Side-chain changes in a minibinder against the protein Q89AI5

Target (UniProt Q89AI5): MLKTILAFDTSMSVCSISLLHKNRKYNIQKECRNNHTLYLLPMIHEILKKNHVSLNEINIIATSKGPGSFSGVRIALAVAQGISLGLNLPHVISLSTILIMAEQVWNNHKISKVLAIITVNKTSVYWIQYSRNFHGLWIKKSKAIILNLSKALEKILSLKKQWALVGNGWDKFPKNILKKIFITNITFPNSKYIISLISANSIYQKKEVLHKIIPIYLNER

Starting binder (87 residues): SDELQRLADRVEELKQKIEQLLQRIAEGEISPEIRDEIRQLVQLIRDLLQELQRLGSPDLTLLLSQVWILKVLIIGVEWALEQQLRS

The two are predicted to dock like this:
């Protein structure tokens, strides 16, 4: 049976929708900034209408689960849950924002070592390293930690291997210092790499039972 | 403040109505009454969004975000159910 996959991401400033249907991939994206609620459902309507696919033909819904915009991640999960419930689909696939960007690095550059730096605030960043094995699995090579900029720079300068850089935190560092590592300029995820992850290894098709639970992201922080 | 709390109570009531409806749908209830309840919830959401947007206070940002999330959730359910009935 051919899979029809609807994938989307609103975790950062660019919103993207991807559709796999009859082995063809479609993608649209738009700069949403903080307006994720205004764009996500209309963009889903657009990609389905443009490609003559009705909503009830979808058998897999996949989205990003963060890290990222607080409201953006919650909007994506709510839409995924609502559509999945109405279509009587048993589950949603949710994937790390960082793995989506890492798979883009692999697809575009065939680099298997990724360092993610994501802005937390003016003085600190989120840090995590991944390496891709020959089975298409991204394996953590560091703990996920929050570092101030000075400590992060110190850690960057101590790297012995080249790492592809992803995330929106790299603009906080001088480019001449970053010459020692490869910069991919990948600052936001694209949902077409959600489909790539699902295709690369079955572990990424792990079921999330979001439709059984009242939307878990409706509560206050 | 009193107005913030009153609006928070309305949002909580809305959340509870939506949660109960989603549970009934998940258990297989499909009826004309479900569509009517969805329409009523959509209207409640619109009214509440209009009120929150009119007030425009930074203190209401969390509530506004929550109501927008509820809106997209319910619209997604409505859209998907309508597609199933047409097939």

The site is largely helical and nonpolar. Binder helix 3 lies across target residues L41, I75, A78, V79, G82, I83 and G86, with the positively charged R74 toward one end and L55, N56 and L87 toward the other. Binder helix 1 rests against target L85, P215 and L218. All structures and binding outcomes here are computed, not measured. Each candidate is compared with the parent sequence, meaning the best design up to that point.

Candidate 1. In terms of predicted binding, Q66N leaves the binder on par with the parent sequence. Binder Q66, on helix 3, only grazes target L218 and E220. The shorter asparagine hydrogen-bonds to target N219, but binder L70 loses target L218, and binder K15 comes near the like charge of target R221. Gains and losses may cancel, and the change is not kept.

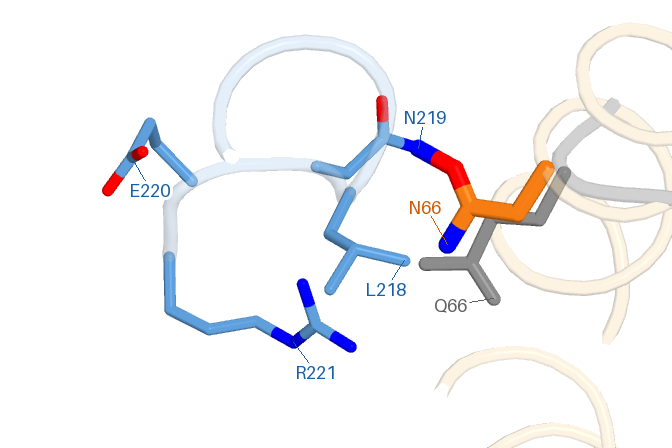
Q66N beside target L218, N219, E220 and R221, with the old side chain gray, the new one orange and target residues blue. Only one of the repeated predictions is pictured each time, with dashes for its possible hydrogen bonds; the description keeps to bonds found in a majority of the models.

Candidate 2. Placed in the parent sequence, Q66D/A80Q is predicted to be highly unfavorable to binding. No reliable bound arrangement emerges. Binder A80, on helix 3, ordinarily fits against target I83, G86 and L87, where a longer, polar glutamine may lack room. The aspartate could also contribute, and both changes are dropped.

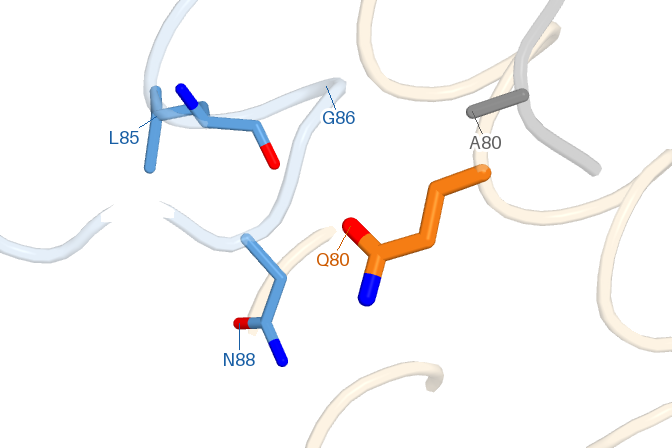
A80Q with target L85, G86 and N88, the parent overlaid on the candidate.

Candidate 3. The modelled interaction between the target and the W79Q variant suffers. Binder W79, on helix 3, spreads its rings over target L41, I44, H45, L48, L55 and I83. With glutamine, the binder sits differently and this residue meets only target L85. A flexible amide probably cannot cover so broad a hydrophobic patch. W79 stays.

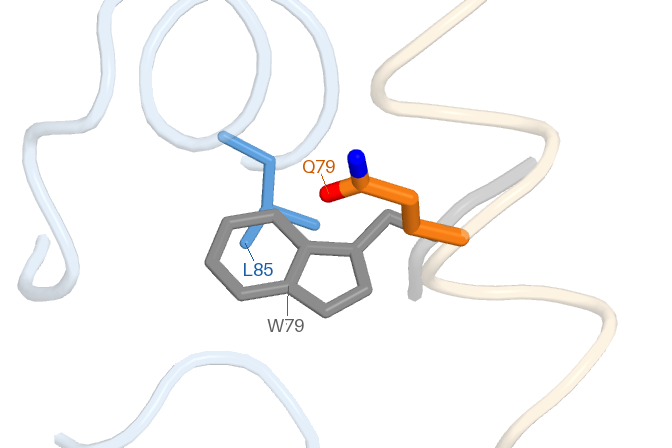
W79Q with target L85, the parent overlaid on the candidate.

Candidate 4. Taken as a pair, Q66E/V77L appears to favor predicted binding by a wide margin. Binder E66 trades glutamine's marginal contacts for a salt bridge with target R74. Further along helix 3, L77 keeps valine's contact with target G82 and also reaches L85. Nearby contacts shift, including a lost hydrogen bond from binder S87 to target N56. Charge pairing and wider nonpolar coverage are both plausible causes, but neither is isolated. Both changes enter the parent sequence.

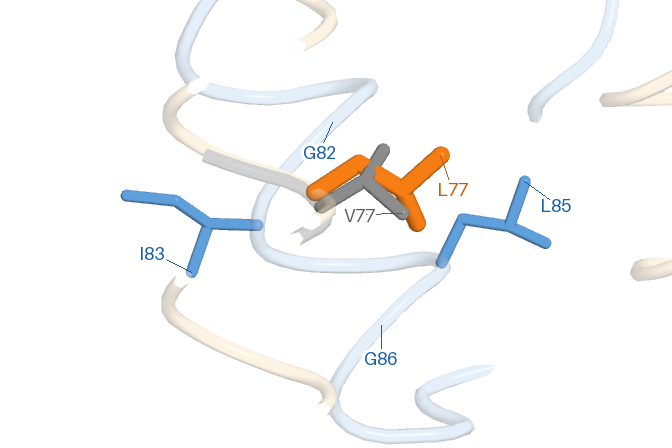
V77L with target G82, I83, L85 and G86.

Candidate 5. For this binder, I69F is predicted to hinder binding severely. Binder I69, on helix 3, lies against target R74, the salt-bridge partner of E66. The phenylalanine variant cannot be placed with confidence, perhaps because a rigid ring crowds this spot. The change is rejected.

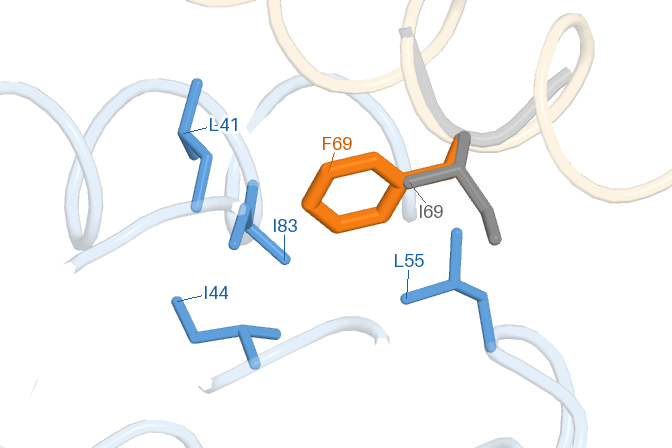
I69F with target L41, I44, L55 and I83, the parent overlaid on the candidate.

Candidate 6. As a variant of the parent sequence, I69E is computed to be a far weaker binder. Although glutamate could in principle pair with target R74, no dependable complex results. Isoleucine may instead serve by covering the arginine's nonpolar stem, and a second acid near binder E66 could be costly. I69 stays.

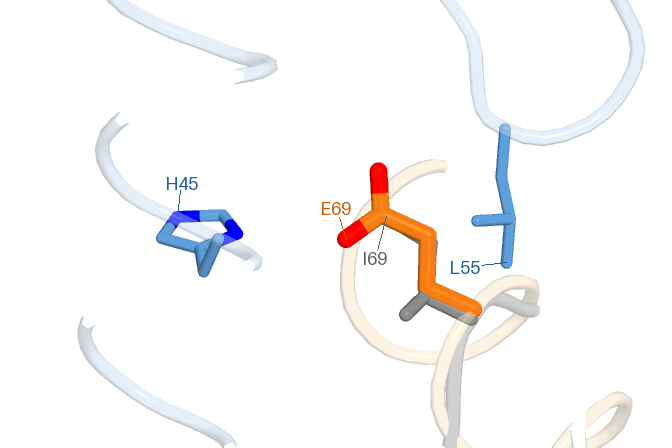
I69E with target H45 and L55, the parent overlaid on the candidate.

Candidate 7. In terms of predicted binding, Q83S makes the binder far superior to the parent sequence. Binder Q83, late in helix 3, touches target L55 and forms a backbone hydrogen bond to target N56. Serine keeps that bond but gives up L55, while binder W79 loses target I83. These contacts do not explain the gain. S83 is carried forward.

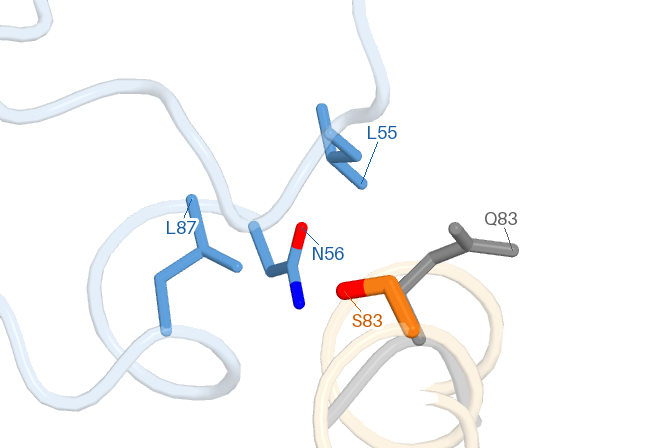
Q83S with target L55, N56 and L87.

Candidate 8. It seems that W79N, placed in the parent sequence, is unfavorable to modelled binding. Tryptophan's contacts with target L41, I44, H45, L48 and L55 disappear, the binder repositions, and asparagine merely brushes target L85. As with glutamine, a small amide appears to be a poor substitute for the aromatic surface. The parent sequence stands.

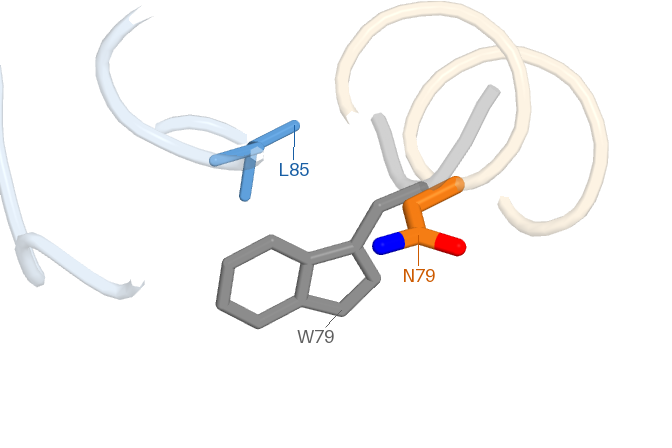
W79N with target L85, the parent overlaid on the candidate.

Candidate 9. The predicted interaction between the target and the G76M/L77T variant suffers greatly. Binder G76, on helix 3, only skims target L41, G82 and I83, whereas methionine presses against all three and V79. Binder T77 hydrogen-bonds to the backbone of target G82 but lacks leucine's contact with L85. Helix 1 contacts also rearrange, with binder I25 leaving target L85. Methionine may wedge the surfaces apart, or threonine may sacrifice useful nonpolar contact. Neither is kept.

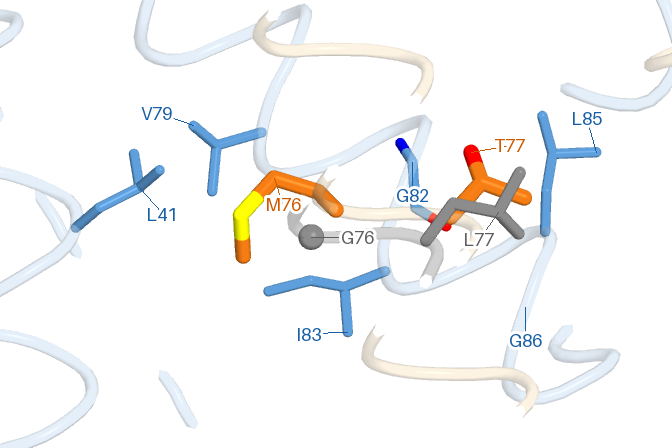
G76M/L77T with target L41, V79, G82, I83, L85 and G86.

Candidate 10. Taken together, G76W/L77N appears to disfavor computed binding strongly. The binder has no trustworthy placement, so new contacts cannot be assigned. Tryptophan probably exceeds the space over binder G76, and asparagine puts a polar group where leucine covers target G82 and L85. Either could be responsible, and both are discarded.

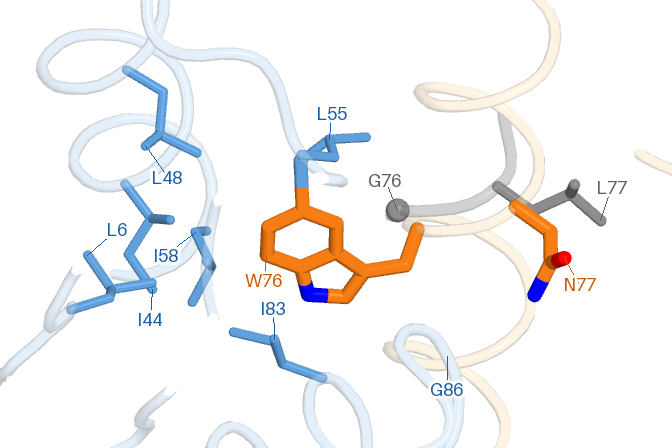
G76W/L77N with target L6, I44, L48, L55, I58, I83 and G86, the parent overlaid on the candidate.

Candidate 11. For this binder, W68E/G76A is expected to help binding slightly. Binder W68, on helix 3, rests on target T37 and L38, while glutamate scarcely reaches T37. Binder A76 turns glycine's loose approach into packing against target L41, V79 and G82. Its methyl group may fill a small gap, and alanine generally stabilizes a helix relative to glycine, but the gain belongs to the pair. Both changes join the parent sequence.

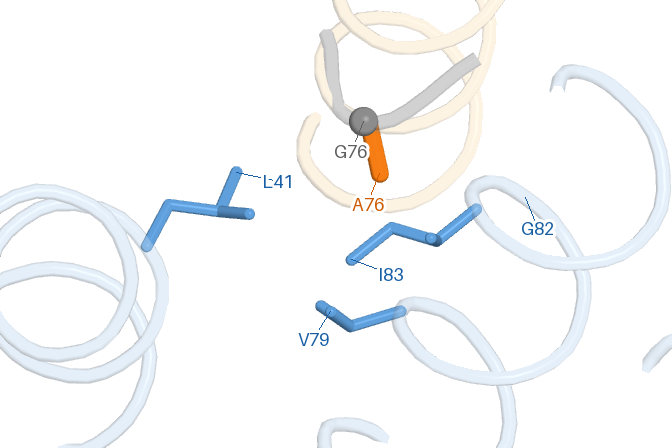
G76A with target L41, V79, G82 and I83.

Candidate 12. As a variant of the parent sequence, Q23N/A26M is predicted to be about equally effective. On helix 1, N23 loses glutamine's faint contact with target H211, while M26 lies against target L85 and H211, where alanine hardly reaches L85. Binder I25 meanwhile leaves L85, so one contact may simply replace another. Neither change is retained.

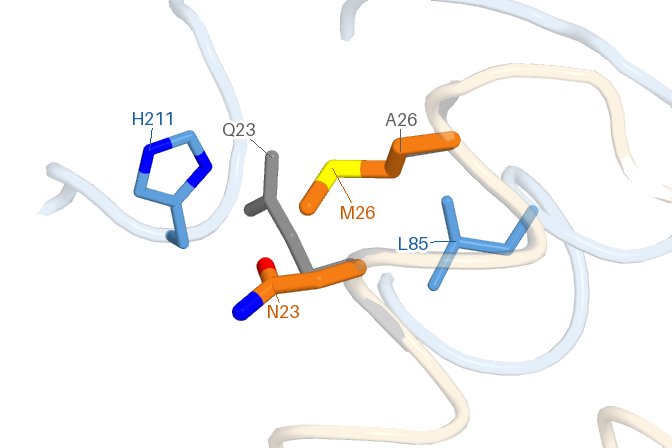
Q23N/A26M with target L85 and H211.

Candidate 13. In terms of modelled binding, I69V/S87N leaves the binder level with the parent sequence. Binder V69 maintains the contact with target R74 and adds I75, and binder S65 gains a hydrogen bond to R74. At the binder's terminal loop, N87 loses serine's hydrogen bond to target N56. Valine, branched and aliphatic like isoleucine, seems tolerated, although opposing effects could be hidden. The parent sequence is unchanged.

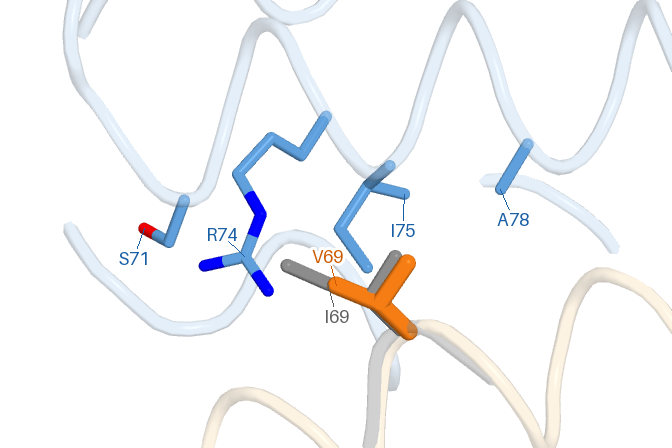
I69V with target S71, R74, I75 and A78.

Candidate 14. The computed interaction between the target and the L81T variant is essentially unaffected. Leucine and threonine both touch target G86 from helix 3, while the hydrogen bonds around target N56 rearrange. This position apparently does not require a large hydrophobic side chain. L81 stays.

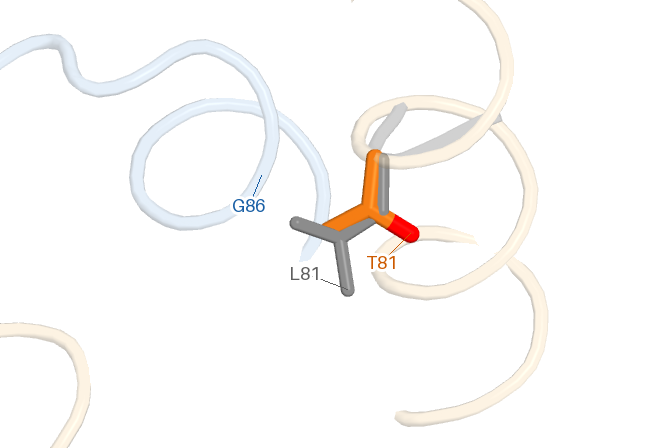
L81T with target G86.

The best design overall is candidate 11, which carries Q66E/W68E/G76A/V77L/Q83S relative to the starting binder. It is predicted to bind far better than the start, with a confidently modelled interface.

Final binder: SDELQRLADRVEELKQKIEQLLQRIAEGEISPEIRDEIRQLVQLIRDLLQELQRLGSPDLTLLLSEVEILKVLIIALEWALESQLRS

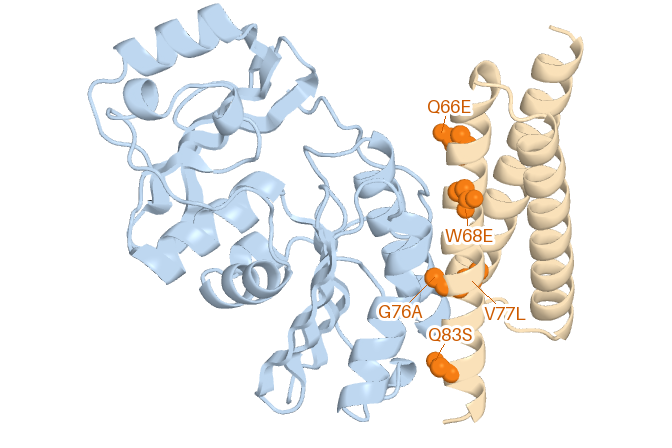
The final complex, with the target pale blue, the binder pale orange and side chains that differ from the start as orange spheres.

The predictions favor a binder that presents a closely fitted, mostly nonpolar helix to this target. Binder position 79 calls for a large hydrophobic ring, here tryptophan, over target L41, I44, H45, L48 and L55. Position 69 suits a branched aliphatic residue against target R74, and serine is preferred to glutamine at 83, for reasons the contacts leave open. Evidence from paired changes supports glutamate at 66 opposite target R74, leucine at 77 across target G82 and L85, and alanine at 76 and 80, where the helices approach closely. Binder positions 23, 26, 68, 81 and 87 appear more permissive. The predictions disfavor amides at 79 and phenylalanine or glutamate at 69, along with, less certainly, bulky residues at 76 or 80 and polar ones at 77.